# Nanobody Design Against the Cell Filamentation Protein Fic

The target was the cell filamentation protein Fic from an unclassified Fibrobacter, possibly a single domain of it.

Target sequence: MNTTDKKGEIVIYVSDDGSSHLEVKLENETLWLTQKAMAELFEVGVPAISKHLKNIFEEGELEEYNLDAIISVGYRINSSRATQFRKWASQILKEYIVKGFALDDKHRRYS

Starting nanobody, numbered sequentially along the chain: QVQLQESGGGLVQAGGSLRLSCAASGNTSSINSMGWYRQAPGKEREFVAAISRSGISAYADSVKGRFTISRDNAKNTVYLQMNSLKPEDTAVYYCASTKGEYWGQGTQVTVSS

Backbone model:
């Protein structure tokens, strides 16, 4: 699925016990999940995710939610899983930031 | 459009410290990550450090532990605290946005032995 130079790429999150695998979208220097993916991550039904999103945000439902929203919901539902995901996300985003500052771009510079 | 302006460069003895600043102006809401590159005479420009709008930072191995990048989003300013400076740190330091979209003019840092 992924190539190393694309901004909108998919990374795989695997829970510490290996039981959960989630496709996480990396775009605009943050991570994105659907409500369904959050439900899987935090081991609840989608209605519980939707309820917490409505309590935290006044806006209508979105197709995807960024890392801040994911963690805000997660700490209210399953703080252990939210902590796990946040630690993984921080490392992924650090690697992404470094990649965005690599000067090995499309035009030749190392001749 | 965004303008980046570096300041804080100068001459310092080895072992000394210097703090660089990079002030962003213009349409700064479009800027996510900012960071620093450096270029020594006769060498290619190299990455030094970067920090995201949310405060996630990353460093080149050669400066890790000695340099600290920080950000004041209210002032749209990024700082590079450089400690334990070595002659090898002598370079022009450039502030830049991610992917090189915007660049400053550069500020000279010279570390004397």
């Amino acid at each position: 699925m992924n190539t190393t130079d694309k901004k909108g790429e998919i990374v795989i999150y695997v829970s510490d016990d290996g039981s959960s695998h989630l496709e996480v979208k990396l775009e605009n220097e943050t991570l994105w999940l659907t409500q369904k993916a959050m439900a899987e991550l935090f081991e609840v039904g989608v209605p519980a995710i939707s309820k917490h999103l409505k309590n935290i945000f006044e806006e209508g439902e979105l197709e995807e939610y960024n890392l801040d929203a994911i963690i805000s919901v997660g700490y209210r539902i399953n703080s252990s899983r939210a902590t796990q995901f946040r630690k993984w996300a921080s490392q992924i985003l650090k690697e992404y930031i470094v990649k965005g500052f690599a000067l090995d771009d499309k035009h030749r510079r190392y001749s | 459009q965004v303008q980046l302006q570096e300041s804080g460069g100068g001459l310092v003895q080895a072992g000394g410290s210097l703090r660089l600043s990079c002030a962003a102006s213009g349409n700064t809401s479009s800027i996510n990550s900012m960071g620093w590159y450096r270029q020594a005479p006769g060498k290619e420009r190299e990455f030094v450090a970067a920090i995201s709008r949310s405060g996630i930072s990353a460093y080149a191995d050669s400066v890790k532990g000695r340099f600290t990048i920080s950000r004041d989003n209210a002032k749209n300013t990024v700082y590079l605290q450089m400690n334990s400076l070595k002659p090898e740190d002598t370079a022009v330091y450039y502030c830049a946005s991610t992917k090189g979209e915007y660049w400053g003019q550069g500020t000279q840092v010279t570390v004397s032995s």

Every structure and binding effect described here was computed, not measured.

## 1. Position 96

We began with methionine in place of Ala96, in the nanobody's CDR3, and predicted affinity was lower. The alanine had only grazed the target's Phe101. A longer side chain might have reached further, but the variant could not be placed reliably on the target. The starting design remained the parent.

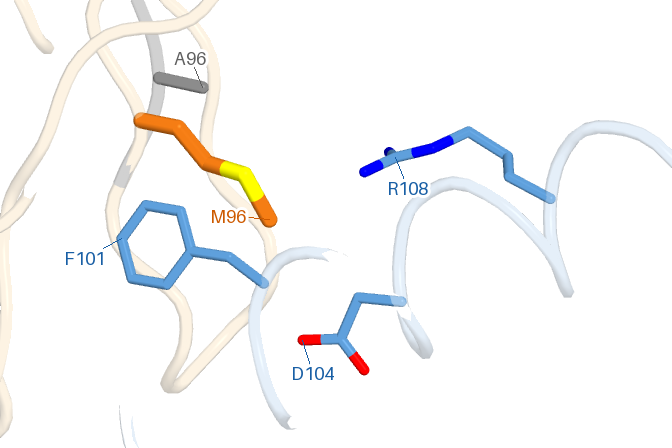
Methionine in place of Ala96 near target Phe101, Asp104 and Arg108, with the old side chain gray, the new one orange and target residues blue. Throughout, dashed lines are the polar contacts of just the one model drawn; a bond that most other predictions lack is treated as absent in the text.

## 2. Position 33

Next came arginine in place of Ser33, in CDR1, which underperformed in silico. The serine had hydrogen-bonded to the target's Glu29 and rested against its Phe101. Arginine can pair with glutamate, but it is much longer than serine and may not have fitted these surroundings. No dependable binding mode emerged, and we dropped the swap.

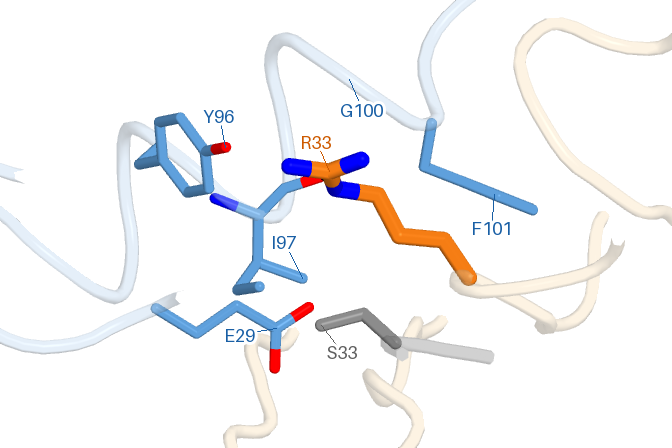
Arginine in place of Ser33, with target Glu29, Tyr96, Ile97 and Phe101.

## 3. Positions 52, 58 and 99

This step put methionine in place of Ser52, aspartate in place of Ala58 and histidine in place of Lys99. The set was computed to be unfavorable. In CDR2, Ser52 had lain against target Ile97 and Ala58 had skimmed target Lys94 and Val98, while CDR3's Lys99 shared a backbone hydrogen bond with target Gly100. Added bulk or charge beside a largely hydrophobic helix could have been costly, but the discarded variant's placement was too uncertain to say.

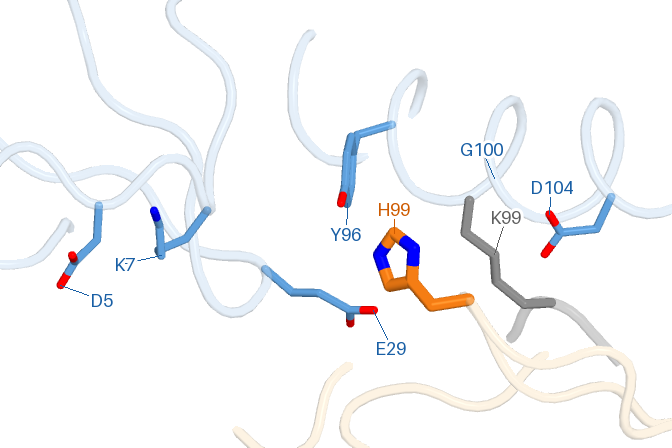
Histidine in place of Lys99, with target Asp5, Lys7, Gly100 and Asp104.

## 4. Positions 35, 56 and 98

With arginine in place of Gly35, threonine in place of Ile56 and glutamine in place of Thr98, the design underperformed the parent in silico. Gly35 had sat at the edge of target Phe101, Thr98 against it, and Ile56 across target Leu93, Lys94 and Ile97. The swaps plausibly crowded the ring and thinned the hydrophobic cover on the helix. Without a trustworthy complex, we could not separate those effects, and the parent stayed.

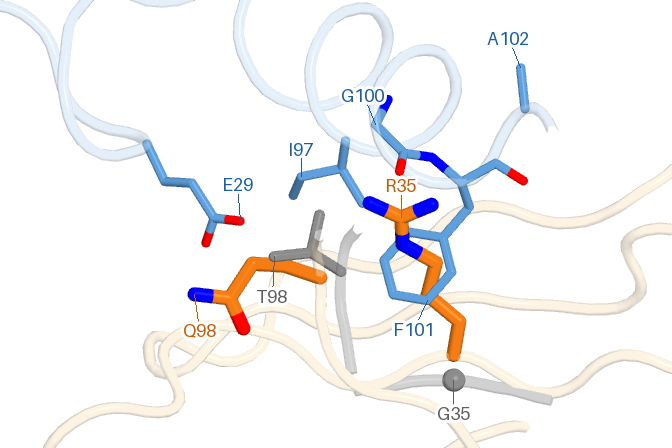
Glutamine in place of Thr98 and arginine in place of Gly35, laid onto the parent's pose near target Ile97, Gly100 and Phe101.

## 5. Positions 57 and 98

Threonine in place of Ser57, together with asparagine in place of Thr98, lowered predicted affinity. Ser57, in CDR2, had been only marginally in touch with target Lys94, whereas CDR3's Thr98 leaned on target Phe101. The new arrangement was unresolved, so neither swap could be singled out, and neither was kept.

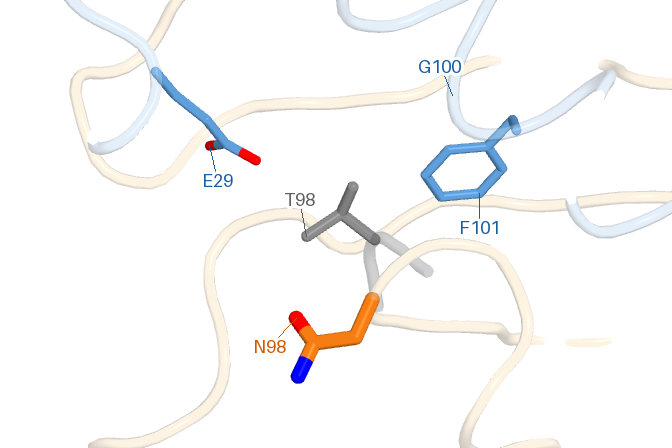
Asparagine in place of Thr98, with target Glu29, Gly100 and Phe101.

## 6. Position 99

Glycine in place of the nanobody's Lys99 was computed to be unfavorable. The lysine's bond to target Gly100 ran through the backbone, so glycine could in principle have made it too. Yet the variant found no convincing position, perhaps because glycine loosened CDR3. We retained lysine.

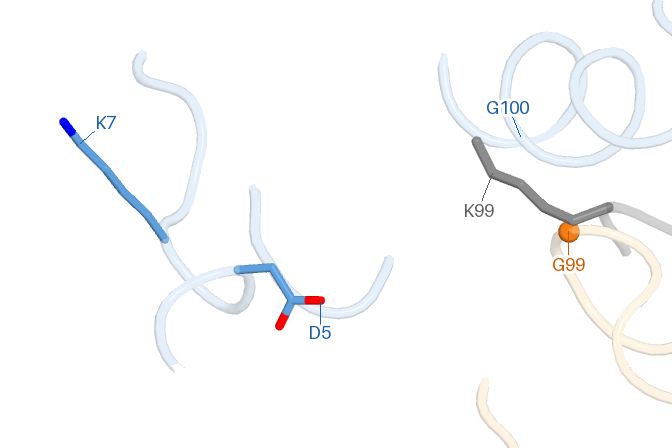
Glycine in place of Lys99, with target Asp5, Lys7 and Gly100.

## 7. Position 96

Lysine in place of Ala96 gave lower predicted affinity. Where alanine had brushed target Phe101, there was now a long, charged side chain, which would be costly to bury beside a hydrophobic ring. That remained an inference, since the docking was unreliable. The parent was unchanged.

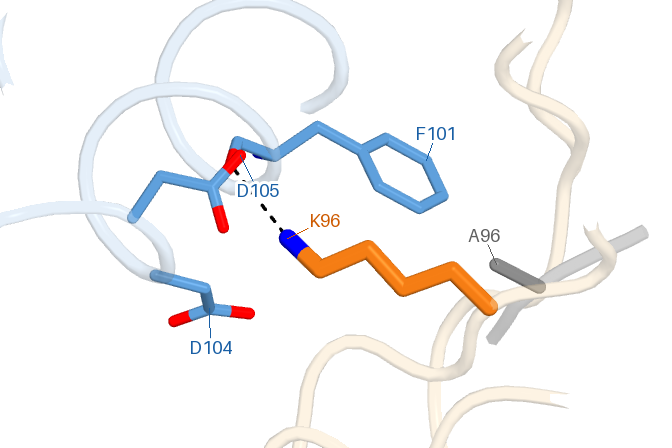
Lysine in place of Ala96, with target Phe101, Asp104 and Asp105.

## 8. Positions 33 and 52

Here we had arginine in place of Ser33 and glycine in place of Ser52. The pair outperformed the parent in silico and was carried forward.

The nanobody shifted on the target. Ser33 had bonded to target Glu29, but Arg33 hydrogen-bonded to target Tyr96 and lay along Tyr96, Ile97, Gly100 and Phe101. Gly52 only skimmed target Glu29 and Ile97, where serine had pressed on Ile97. The backbones of CDR2's Arg53 and Ser54 now bonded to Glu29, and framework Phe47 reached target Tyr110. In exchange, the nanobody's Asn32 left Glu29, its Thr98 eased off Phe101, and its Tyr37 lost a bond to that residue's backbone.

Arginine alone had underperformed, so removing the neighboring serine side chain probably gave it room. Glycine was never tested alone.

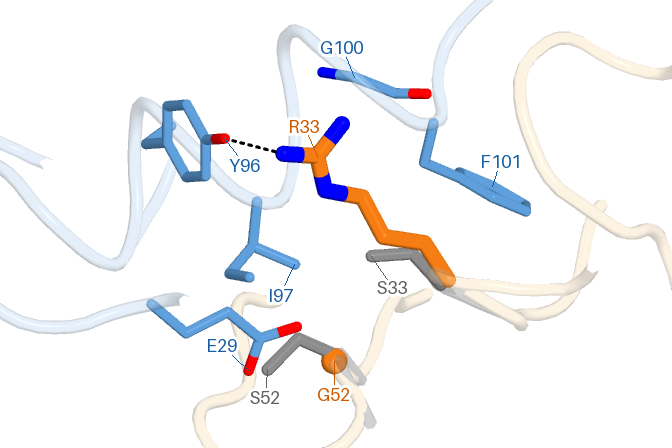
Arginine in place of Ser33 and glycine in place of Ser52, with the old binder laid onto the new pose near target Glu29, Tyr96, Ile97 and Phe101.

## 9. Positions 52 and 56

Tryptophan in place of Gly52 and phenylalanine in place of Ile56 sent predicted affinity far lower. Gly52 had taken up almost no space beside target Glu29 and Ile97, and Ile56 already fitted against those residues, Leu93 and Lys94. The rings probably overfilled this part of CDR2. No credible complex was obtained, and we kept the parent.

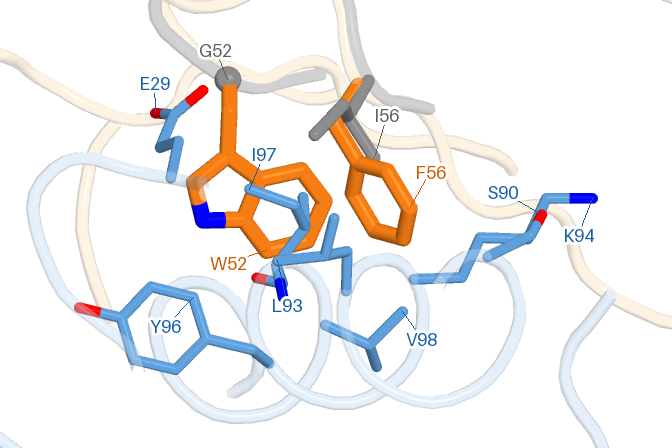
Phenylalanine in place of Ile56 and tryptophan in place of Gly52, laid onto the parent's pose near target Glu29, Leu93, Lys94 and Ile97.

## 10. Position 33

Tryptophan in place of Arg33 was computed to be strongly unfavorable. Arginine had offered a flexible stem to lie along the target helix and a polar group to bond with its Tyr96. A broad, rigid ring presumably could not do both, and the binding mode became uncertain. Arginine stayed.

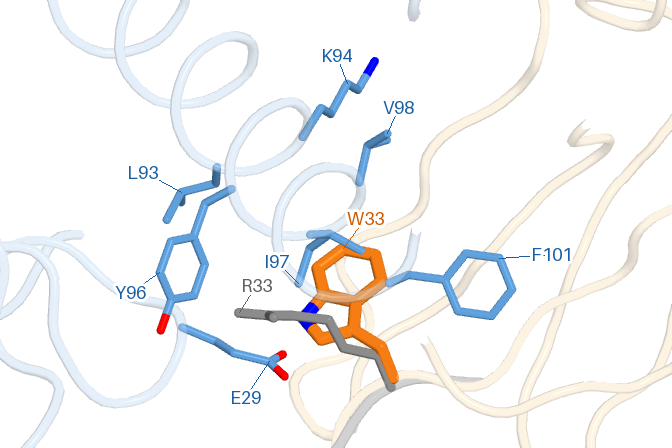
Tryptophan in place of Arg33, laid onto the parent's pose near target Tyr96, Ile97 and Phe101.

## 11. Position 53

With asparagine in place of Arg53, in CDR2, predicted affinity was essentially unchanged. Both residues bonded to target Glu29 through their backbone, which likely explains why the side chain mattered little. The nanobody's Phe47 lost contact with target Tyr110 at no evident cost. We did not adopt the swap.

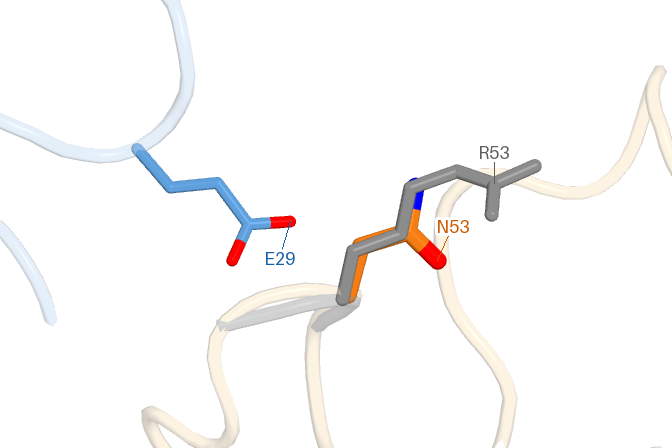
Asparagine in place of Arg53, with target Glu29.

## 12. Positions 34, 56 and 59

This step combined tyrosine in place of Met34, asparagine in place of Ile56 and aspartate in place of Tyr59. It underperformed in silico by a wide margin. Met34 had hardly met target Phe101, Ile56 had covered the helix around target Ile97, and Tyr59 had shared a backbone bond with target Ser111. Losing Ile56's hydrophobic surface was one possible cause, but the variant had no clear placement and no swap was isolated. All were discarded.

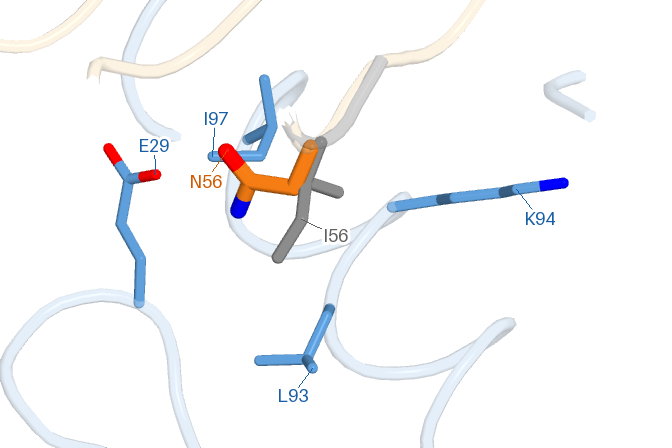
Asparagine in place of Ile56, laid onto the parent's pose near target Glu29, Leu93, Lys94 and Ile97.

## 13. Position 59

Threonine in place of Tyr59, in CDR2, raised predicted affinity, and this design became the parent. The backbone bond with target Ser111 persisted, while the nanobody's Phe47 lost its contact with target Tyr110. The contacts did not explain the gain. Threonine favors extended strands, so it may have steadied the backbone meeting the target's tail.

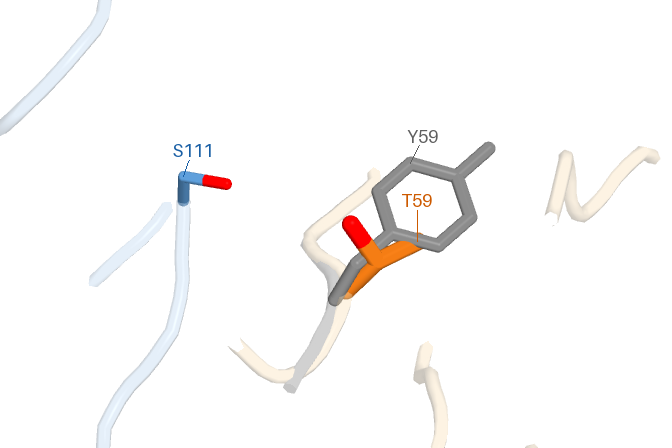
Threonine in place of Tyr59, with target Ser111.

## 14. Position 96

Methionine in place of Ala96, now on the new parent, underperformed in silico. Both side chains rested against target Phe101, so methionine gained no new partner. Meanwhile, the nanobody's Lys99 lost its hydrogen bonds to the backbone of target Lys99 and Phe101, and its contact with Gly100. The extra bulk seemed to have displaced CDR3, and the swap was set aside.

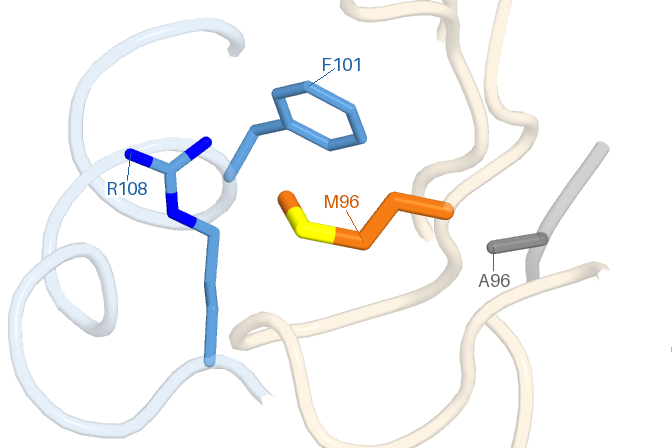
Methionine in place of Ala96, with target Phe101 and Arg108.

## 15. Positions 96, 98 and 101

We then had methionine in place of Ala96, aspartate in place of Thr98 and isoleucine in place of Glu101, all in CDR3. The combination was computed to be favorable and became the parent.

Met96 reached target Leu103 as well as Phe101, and framework Tyr37 also settled against Leu103. The nanobody's Lys99 kept its contacts, although its Phe47 left target Val98 and its Ala58 left target Lys94. Asp98, like threonine, only brushed target Gly100 and Phe101, and neither residue at nanobody position 101 touched the target consistently.

Since methionine alone had underperformed, the gain needed at least one of the other swaps. They may have reshaped the loop so that methionine could fit.

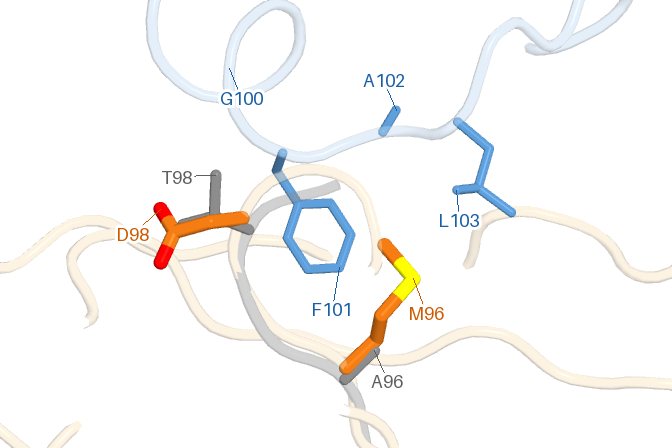
Methionine in place of Ala96 and aspartate in place of Thr98, with target Gly100, Phe101, Ala102 and Leu103.

## 16. Position 96

Predicted affinity fell sharply with phenylalanine in place of Met96. Methionine had nestled against target Phe101 and Leu103. Phenylalanine is also hydrophobic, but wider and stiffer, so shape was the likely problem. The variant could not be positioned with confidence, and methionine remained.

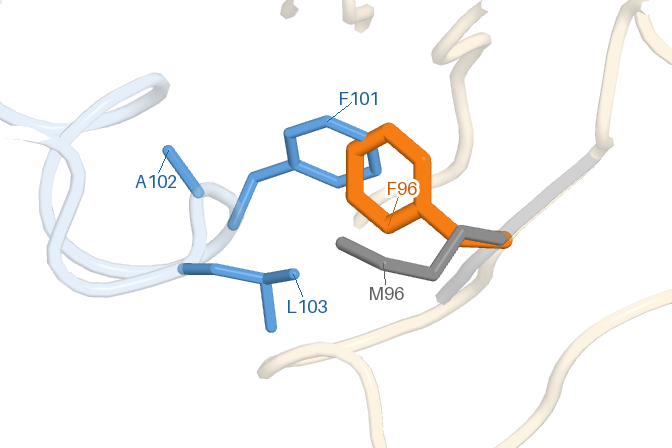
Phenylalanine in place of Met96, laid onto the parent's pose near target Phe101, Ala102 and Leu103.

## 17. Positions 34, 53 and 98

Tyrosine in place of Met34, serine in place of Arg53 and valine in place of Asp98 were together computed to be highly unfavorable. Met34 and Asp98 had only fringed target Phe101, and Arg53 had bonded to target Glu29 through its backbone, so the old contacts explained little. Position 34 usually points into a nanobody's core, where tyrosine might have disturbed the fold. The complex was poorly defined, and the parent stood.

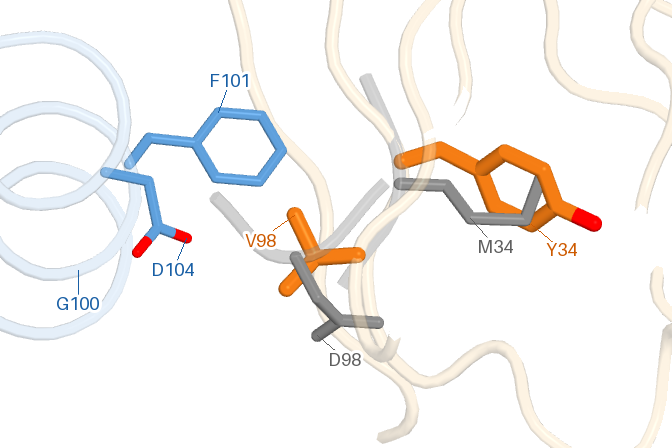
Valine in place of Asp98 and tyrosine in place of Met34, with target Gly100, Phe101 and Asp104.

## 18. Positions 33, 96 and 98

With methionine in place of Arg33, tyrosine in place of Met96 and threonine in place of Asp98, predicted affinity was much lower. Asp98 had made little contact, but Arg33 had bonded to the backbone of target Tyr96 and Ile97, which methionine's side chain cannot do. Tyrosine also put a ring where Met96 had met target Phe101 and Leu103. Any of the swaps could have left the binding mode unresolved, and we kept none.

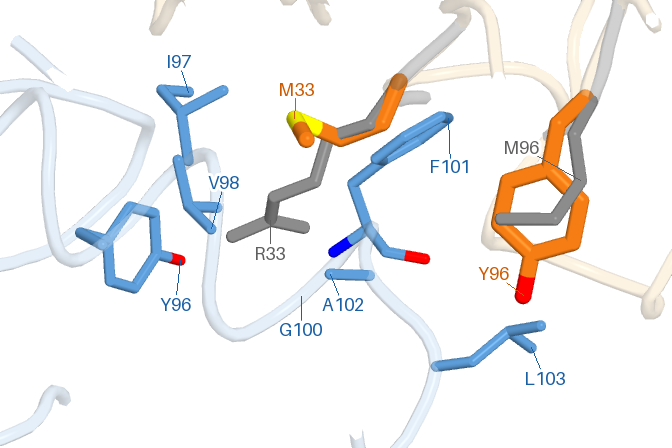
Methionine in place of Arg33 and tyrosine in place of Met96, laid onto the parent's pose near target Tyr96, Ile97, Phe101 and Leu103.

## 19. Positions 96 and 98

Aspartate in place of Met96, with valine in place of Asp98, greatly underperformed in silico. A short, charged group replaced the methionine against target Phe101 and Leu103, a probable mismatch. Valine, at the margin of target Gly100 and Phe101, may also have altered the loop. No reliable complex emerged, and the parent was retained.

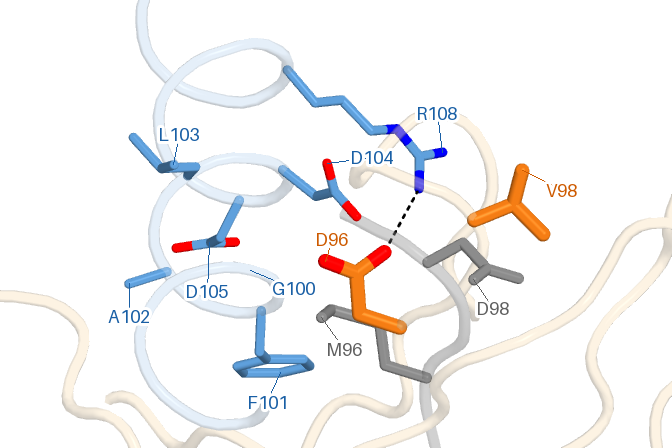
Aspartate in place of Met96 and valine in place of Asp98, with target Gly100, Phe101, Leu103 and Asp104.

## What the target wants from a binder

The best design came from step 15, carrying Arg33, Gly52, Thr59, Met96, Asp98 and Ile101. Its predicted affinity was far higher than the starting design's, though its modelled interface was only moderately confident.

Final sequence: QVQLQESGGGLVQAGGSLRLSCAASGNTSSINRMGWYRQAPGKEREFVAAIGRSGISATADSVKGRFTISRDNAKNTVYLQMNSLKPEDTAVYYCMSDKGIYWGQGTQVTVSS

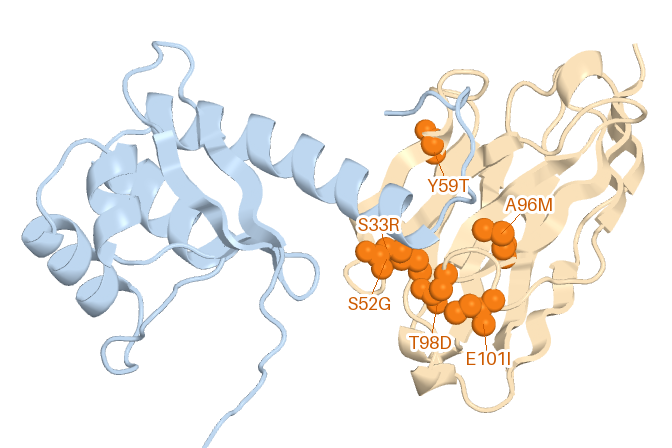
The whole final complex, with the target pale blue, the binder pale orange and side chains that differ from the start as orange spheres.

The predictions favored hydrophobic cover for the target's Phe101 and Leu103, supplied by the nanobody's Tyr37, Phe47, Ala50, Met96 and Trp103. Along the target helix, they favored Ile56 against Leu93, Lys94 and Ile97, and a long, flexible hydrogen-bond donor, Arg33, accompanied by tiny Gly52. Met96 also depended on its neighbors, appearing favorable only alongside Asp98 and Ile101.

Backbone bonds secured the edges: nanobody Arg53 and Ser54 to target Glu29, Thr59 to target Ser111, Asp61 to target Arg109, and Lys99 to target Phe101. Position 53 tolerated asparagine, while the predictions preferred threonine to tyrosine at 59 and lysine to glycine at 99.

They argued against tryptophan at nanobody position 33, against rings or charges at 96 and, less certainly because the swaps came in groups, against adding bulk at 52 or replacing Ile56.